# Editing a minibinder against a C2H2-type domain-containing protein

The target is a C2H2-type domain-containing protein.

Target sequence: MGGTLTNVTTFEIETCCSCSIQFAMPTELRNRRLRDHEAFWCPNGHRQWYVGKTEEQKLRERLEREERRAANAEENVRIERASHAATKGRLTATKGQLTKTKKRIANGVCPCCHRSFVNVARHMNSQHPDYSETKG

Starting binder: MRIYFVIDDDNILTLTIVDDDTDEVLVRVRLGRLSSRPNDITVRTTTTIRRRNGRIEIERIFDIEVRLSNGNRVYFVFRQIIILN

Structure prediction before any mutation:
Amino acid sequence: MGGTLTNVTTFEIETCCSCSIQFAMPTELRNRRLRDHEAFWCPNGHRQWYVGKTEEQKLRERLEREERRAANAEENVRIERASHAATKGRLTATKGQLTKTKKRIANGVCPCCHRSFVNVARHMNSQHPDYSETKG
Amino acid sequence: MRIYFVIDDDNILTLTIVDDDTDEVLVRVRLGRLSSRPNDITVRTTTTIRRRNGRIEIERIFDIEVRLSNGNRVYFVFRQIIILN
Repeated sequence: MGGTLTNVTTFEIETCCSCSIQFAMPTELRNRRLRDHEAFWCPNGHRQWYVGKTEEQKLRERLEREERRAANAEENVRIERASHAATKGRLTATKGQLTKTKKRIANGVCPCCHRSFVNVARHMNSQHPDYSETKG
Repeated sequence: MRIYFVIDDDNILTLTIVDDDTDEVLVRVRLGRLSSRPNDITVRTTTTIRRRNGRIEIERIFDIEVRLSNGNRVYFVFRQIIILN
């Protein structure tokens, strides 16, 4: 049962947070501890771990952020639709009021006393001098 | 086994080999002083198993390349022999 096996391992440099010793640990081990935050030991026996969030936690937070953006966008659309509907309603009401006022003046009807006159403008100047038609 | 490298205050690289089962230090050897800070280390380990004189011999050759921050590379070789009864 003889044989030869060759393998290659890459090591990255770390510093112990307790004794400040510089040491090299296998790249695969370091990456695993960065992902799972489980304990590892320096060569002097000091237990330590990487602080931070797991990949699952990071993905969950990213999903929550995207869900919040979508909810905010949906609310903004609802607000814009409601605002558009309210504006349209005010415009329609204003147009209706203007139309009614124009018809009364065109027909020679006084908007103040509701009577018909041959010359409404002369009547308005004579009997309703304070009347003014608001913008419209 | 587990392999560790330690760089001390004098920038001397030490190889440490620990038994996985017992956590016992099997080897601790000073390889040499590095001229600058190491960036990474690559180890090629060649393990050969032989039957010699009725016993099982395990030979491990560690070819160690250290890439330094100054752009230089330093090479070390360490040989471990284990004889089983």

Every structure and binding outcome here comes from computation, and nothing has been measured in the lab.

## Round 1

The edits are valine 6 to alanine and isoleucine 7 to phenylalanine, both in the binder's first strand. The starting design cannot be placed reliably on the target, so neither residue has a known partner.

For the binder in complex with the target, this variant is predicted to reduce affinity. Its placement is uncertain too, so contacts offer no explanation. The starting design remains the parent sequence, the best so far, on which each new round builds.

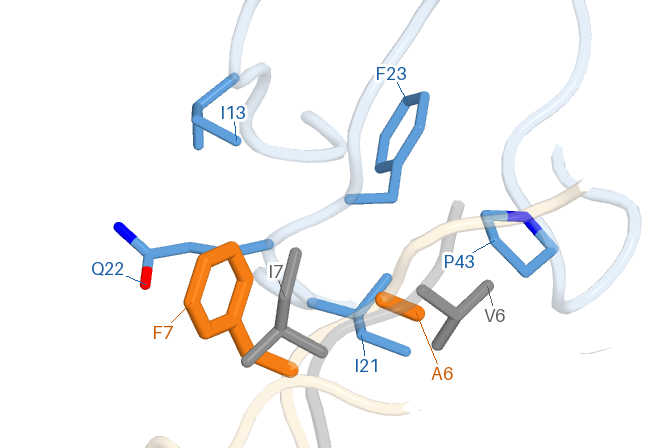
Valine 6 to alanine and isoleucine 7 to phenylalanine near target Ile21, Gln22 and Phe23, with old side chains gray, new ones orange and target residues blue. The close-ups each come from a single predicted structure, whose polar contacts are dashed; only those that persist from model to model count as bonds in the text.

## Round 2

In the binder's fourth strand, the edits are threonine 45 to valine and threonine 46 to isoleucine. Neither threonine has an assignable contact.

For this variant, predicted binding stays about the same. Both edits remove a hydroxyl while keeping the branched shape that suits a strand, but no clear docking position emerges. Neither is kept.

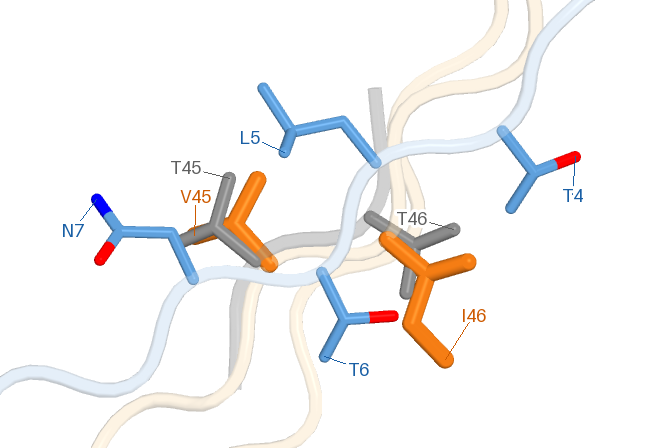
Threonine 45 to valine and threonine 46 to isoleucine beside target Thr4, Leu5, Thr6 and Asn7.

## Round 3

Valine 6 to alanine returns, paired with isoleucine 41 to valine in the fourth strand. What the old residues touch is unknown.

Following these edits, the modelled complex is less stable. Both shrink a hydrophobic side chain, but with the binder still unplaced, the loss cannot be traced to the interface. The parent sequence stands.

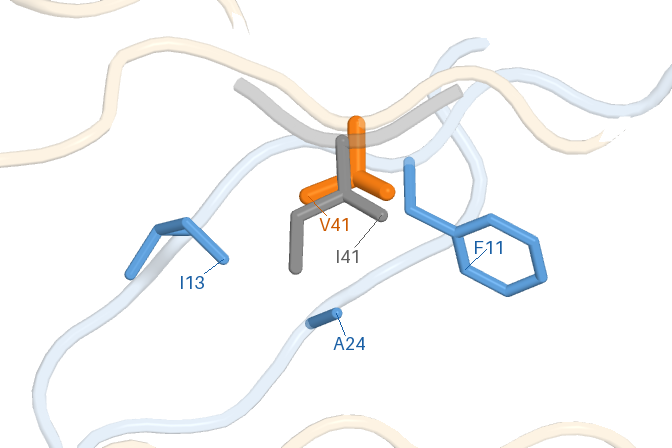
Isoleucine 41 to valine with target Phe11, Ile13 and Ala24.

## Round 4

Next come phenylalanine 5 to arginine in the first strand and isoleucine 41 to leucine in the fourth, again with no established partners.

If these edits are introduced, the predicted verdict for binding is impairment. One trades an aromatic ring for a charge and the other moves a branch point, but the model is too uncertain to tell which matters. Both are dropped.

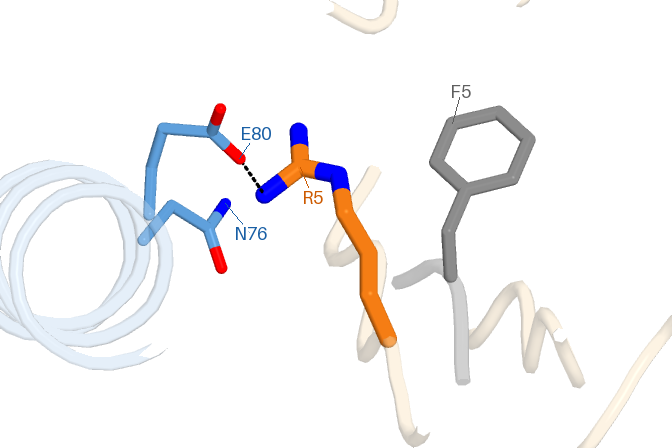
Phenylalanine 5 to arginine near target Asn76 and Glu80, with the old binder superposed on the new pose.

## Round 5

This round combines tyrosine 4 to histidine, isoleucine 7 to leucine and threonine 45 to arginine. All three are strand positions whose contacts are unresolved.

The variant is a predicted affinity-reducing change, and it is discarded. No dependable binding mode appears to show why.

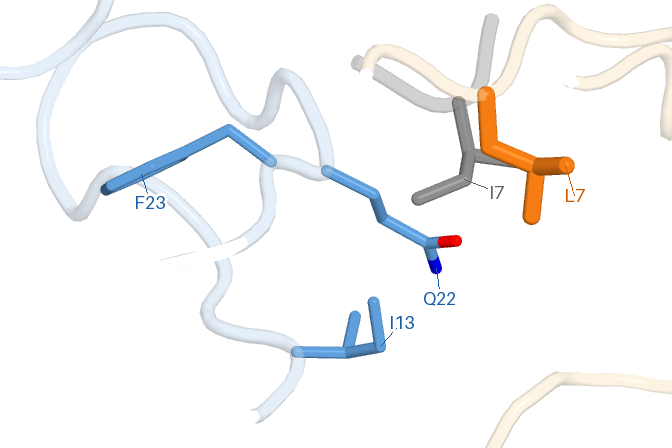
Isoleucine 7 to leucine with target Ile13, Gln22 and Phe23.

## Round 6

The edits are aspartate 40 to glutamate and threonine 45 to isoleucine, both in the fourth strand and without known partners.

Predicted binding persists essentially unchanged. Glutamate keeps the negative charge and isoleucine keeps the branching, but the docking is still ambiguous. The parent sequence stays as it is.

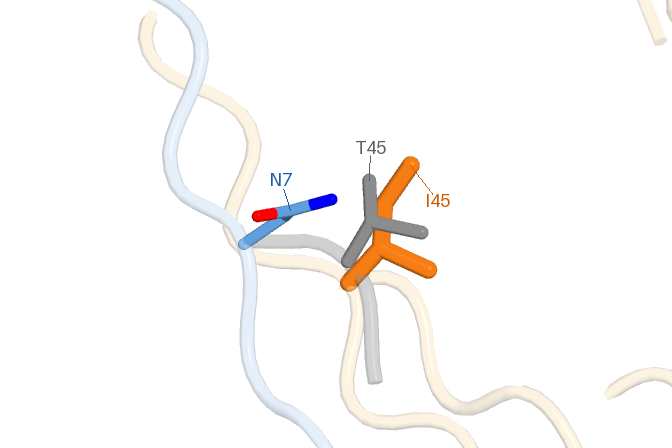
Threonine 45 to isoleucine beside target Asn7.

## Round 7

The edits are phenylalanine 5 to leucine in the first strand, proline 38 to phenylalanine in a loop, and isoleucine 49 to aspartate in the fourth strand. No target contact can be assigned to the originals.

Following these edits, the complex is predicted to be less stable. Aspartate is generally a poor strand former, though with three edits and no trustworthy placement that is only a guess at the cause. None carries forward.

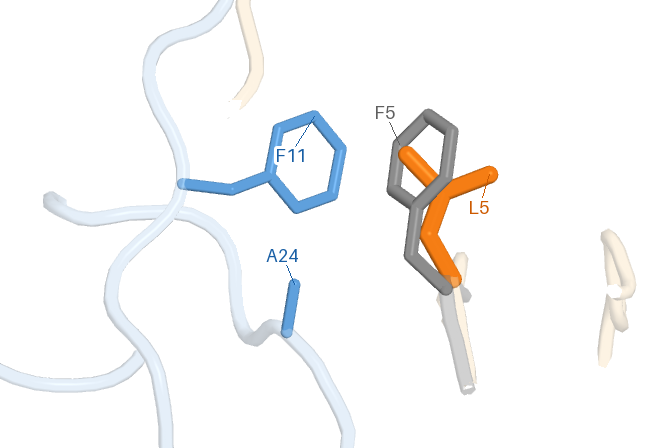
Phenylalanine 5 to leucine with target Phe11 and Ala24.

## Round 8

Isoleucine 3 to tyrosine and isoleucine 7 to tryptophan put two large aromatics on the first strand. The isoleucines have no defined partners.

With these edits, the computed verdict for binding is little or no change. The added bulk does not settle the binder onto any one site, and the edits are set aside.

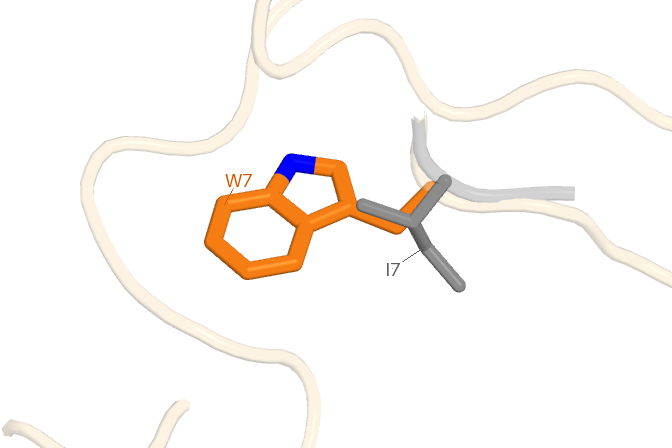
Isoleucine 7 to tryptophan, with the old binder superposed on the new pose and no target residue near enough to draw.

## Round 9

Also in the first strand, this round tries phenylalanine 5 to glutamine and isoleucine 7 to valine. The old contacts remain unknown.

In complex with the target, this variant has lower predicted affinity and is dropped. There is no reliable interface to inspect, although every replacement of binder Phe5 so far belongs to a variant that fares worse.

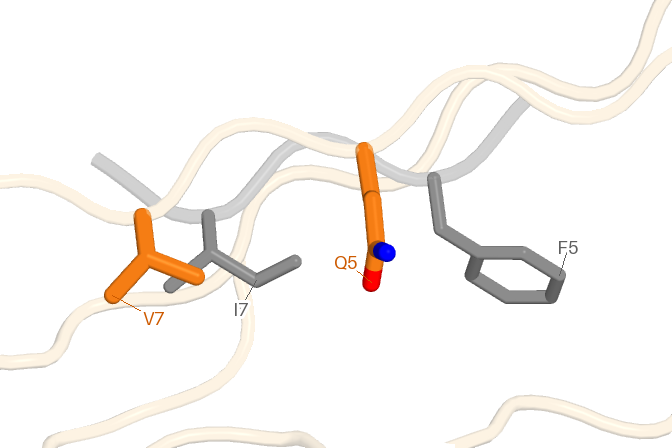
Phenylalanine 5 to glutamine and isoleucine 7 to valine, with the old binder superposed on the new pose and no target residue within drawing range.

## Round 10

The edits are isoleucine 7 to glycine, threonine 45 to serine and threonine 47 to tyrosine, all at strand positions with undetermined contacts.

Predicted binding deteriorates. Losing three beta-branched residues might loosen the strands, but the placement is too doubtful to support that. The parent sequence is unchanged.

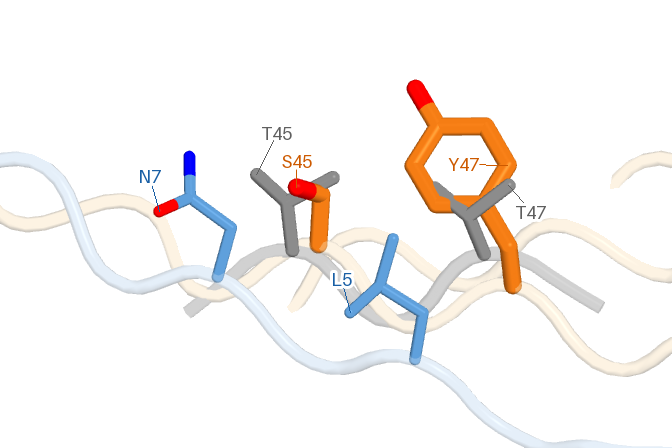
Threonine 45 to serine and threonine 47 to tyrosine near target Leu5 and Asn7.

## Round 11

This round pairs isoleucine 3 to leucine in the first strand with asparagine 39 to valine in the fourth. Neither original has an identifiable partner.

Following these edits, the modelled complex is more stable, and the binder now takes a well-defined position. Binder Leu3 rests against target Phe11, while binder Val39 forms a backbone hydrogen bond with target Ile13.

Leucine may fit the aromatic ring better, and valine favors strands more than asparagine does, which could help line up the backbones. The credit cannot be divided, and both edits enter the parent sequence.

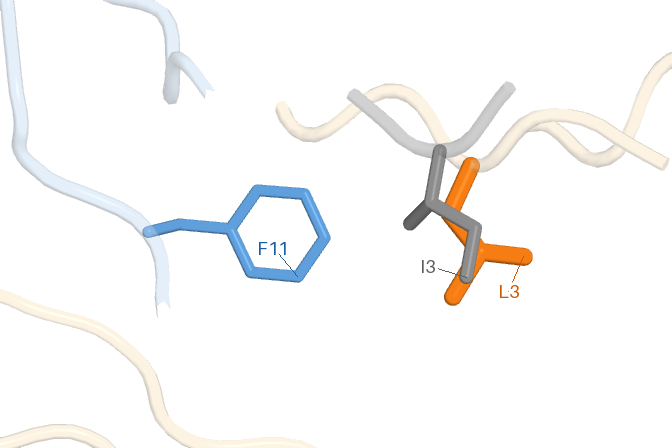
Isoleucine 3 to leucine beside target Phe11.

## Round 12

The edits are phenylalanine 5 to alanine and isoleucine 41 to valine. Binder Phe5 lies against target Phe11 and Ala24 and makes a backbone hydrogen bond with Ala24. Binder Ile41 contacts target Phe11 and Ile13, and its backbone pairs with Phe11.

If these edits are introduced, the predicted verdict is severe impairment. The defined binding mode disappears. Both edits strip hydrocarbon from around target Phe11, which probably undermines a shared hydrophobic cluster. The earlier losses involving these positions are consistent with that, though neither is changed alone. Both edits are rejected.

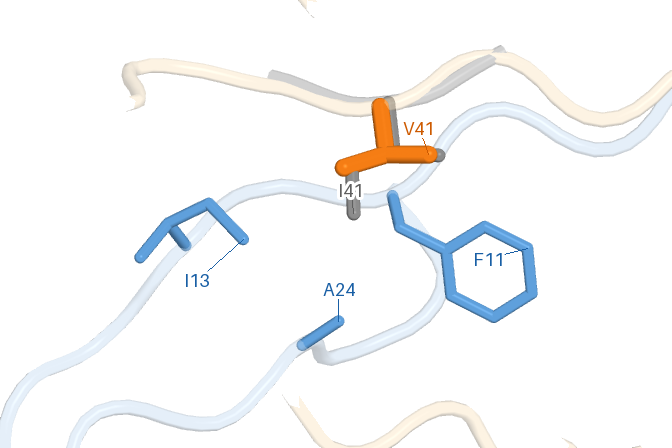
Isoleucine 41 to valine with target Phe11, Ile13 and Ala24.

## Round 13

In the fourth strand, the edits are aspartate 40 to glutamine and threonine 42 to isoleucine. Binder Asp40 sits close to the like charge of target Glu12, and binder Thr42 leans on target Thr10.

This variant is a predicted affinity-enhancing change. Binder Gln40 hydrogen-bonds to Glu12 and contacts Thr10, whereas binder Ile42 only grazes target Val8, Thr9 and Thr10.

The likeliest reason is that a repulsion becomes a hydrogen bond. Glutamate in round 6 keeps the charge and brings no gain, although that test uses a different parent sequence. Both edits are kept, without proof of which one helps.

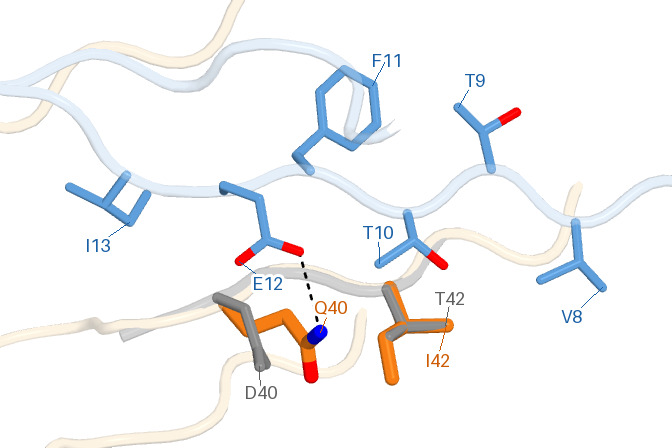
Aspartate 40 to glutamine and threonine 42 to isoleucine along target Val8 to Ile13, including Thr10 and Glu12.

## Round 14

The edits are valine 27 to alanine, arginine 44 to valine and phenylalanine 78 to histidine. Binder Arg44, in the fourth strand, lies across target Thr6 and Val8. The other two, in the third and sixth strands, make no lasting target contact.

For this variant, predicted binding improves. Binder Val44 touches Val8 but not Thr6, and Ala27 and His78 stay out of the interface. The backbone bond from binder Val39 to target Ile13, which had lapsed, returns, while binder Thr46 loses a hydrogen bond to target Thr6.

A compact, strand-favoring valine plausibly suits its hydrophobic neighbor better than a flexible arginine, but the other edits could act through the fold. All three carry forward.

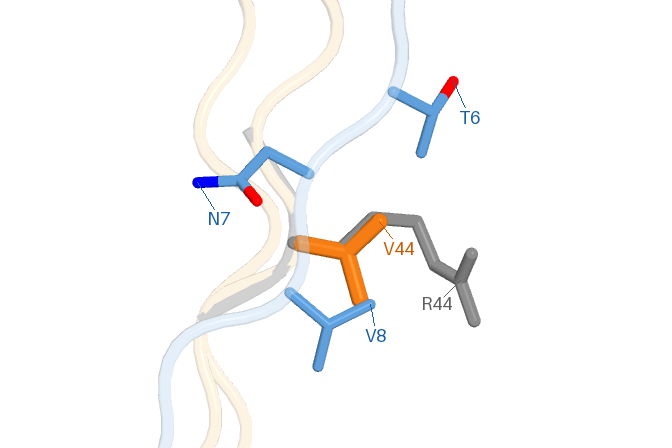
Arginine 44 to valine opposite target Thr6, Asn7 and Val8.

## Round 15

Here the edits are methionine 1 to proline at the binder's tip and tyrosine 4 to isoleucine in the first strand. Neither old residue touches the target consistently.

Following these edits, the complex is predicted to be more stable. Binder Ile4 now meets Pro43 in a target loop, while binder Pro1 has no regular partner. The new hydrophobic contact may explain the gain, which comes even though binder Val39 loses its backbone bond to target Ile13. Both edits join the parent sequence.

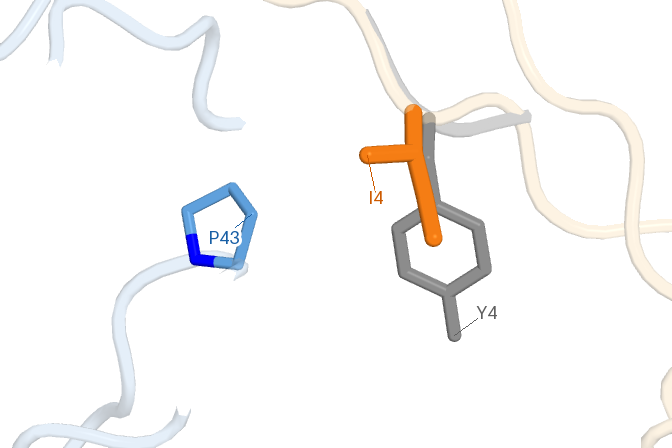
Tyrosine 4 to isoleucine beside target Pro43.

## Round 16

This round combines isoleucine 4 to leucine, isoleucine 41 to valine and threonine 47 to valine. Binder Ile4 touches target Pro43, Ile41 contacts target Phe11 and Ile13, and both Ile41 and Thr47 make backbone bonds, to target Phe11 and Leu5 respectively.

With these edits, the computed verdict for binding is impairment. Both backbone bonds survive, but binder Leu4 no longer holds Pro43, and binder Val41 keeps Phe11 while losing Ile13. The loss therefore seems to come from side-chain fit, as even these conservative swaps give up hydrophobic contacts. None is kept.

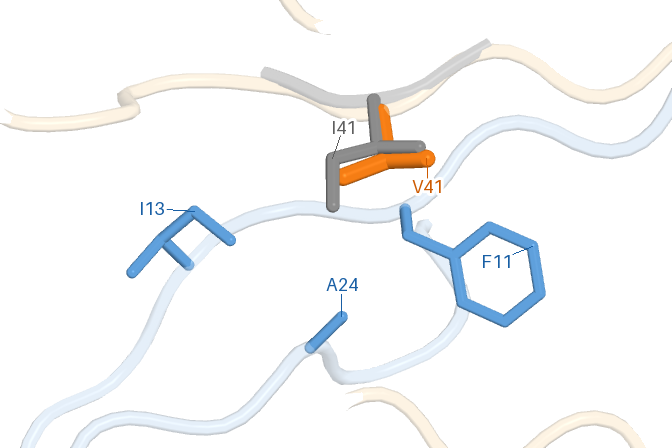
Isoleucine 41 to valine among target Phe11, Ile13 and Ala24.

## Round 17

The edits are leucine 3 to phenylalanine and threonine 45 to isoleucine. Binder Leu3 sits against target Phe11, and binder Thr45 shares a backbone hydrogen bond with target Asn7.

For the binder in complex with the target, this variant brings a large predicted drop in affinity. Binder Ile45 retains the backbone bond, but binder Phe3 hardly reaches Phe11. A rigid ring may fit poorly where leucine fits well. That is an inference: the roughly neutral variants with Tyr3 or Ile45 come from an unplaced parent sequence and settle little. Both edits are dropped.

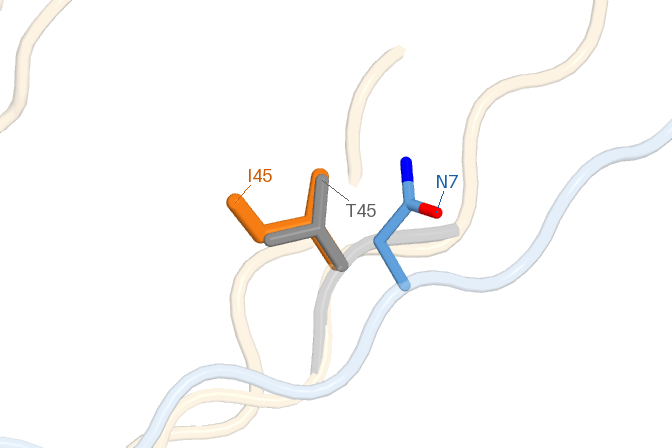
Threonine 45 to isoleucine opposite target Asn7.

## The resulting design

The best design is the one from round 15, carrying the edits of rounds 11, 13, 14 and 15. It is predicted to bind far better than the start, with a confidently modelled interface.

Final sequence: PRLIFVIDDDNILTLTIVDDDTDEVLARVRLGRLSSRPVQIIVVTTTTIRRRNGRIEIERIFDIEVRLSNGNRVYFVHRQIIILN

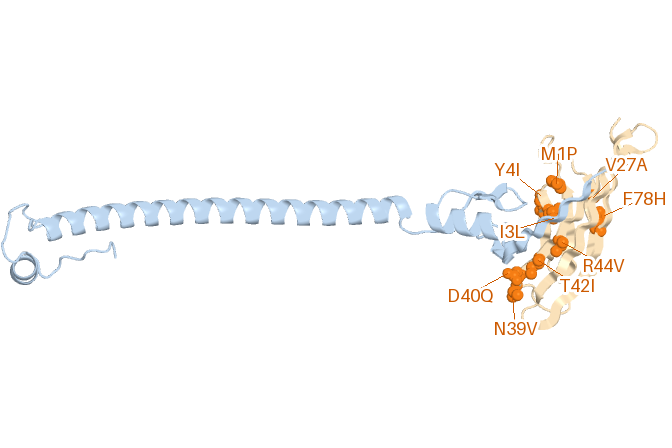
The whole final complex, with the target pale blue, the binder pale orange and side chains that differ from the start as orange spheres.

## What this target wants from a binder

The predictions favor a binder that pairs with the target's strands. In the binder's fourth strand, Ile41, Val43, Thr45, Thr47 and Ile49 make backbone bonds to target Phe11, Thr9, Asn7, Leu5 and Gly3, respectively. In its first strand, Phe5 and Ile7 do the same with target Ala24 and Gln22. Strand-forming residues suit these stretches.

Target Phe11 is the hydrophobic center, surrounded by binder Leu3, Phe5, Ile41 and Val43. The models favor leucine at 3, the aromatic ring at 5, and isoleucine at 41, which also reaches target Ile13 alongside binder Pro38. Further out, they favor branched hydrophobic residues: binder Ile4 and Val6 at target Pro43, Val6 also at target Ile21, and Val44 at target Val8. Neutral polar side chains suit the polar spots, with binder Gln40 bonding to target Glu12 and binder Thr48 to target Thr4.

The predictions argue against a negative charge at binder position 40, smaller side chains at 5 or 41, phenylalanine at 3 and leucine at 4. Each of these preferences comes from edits made in combination, so the pattern is firmer than the case for any single residue.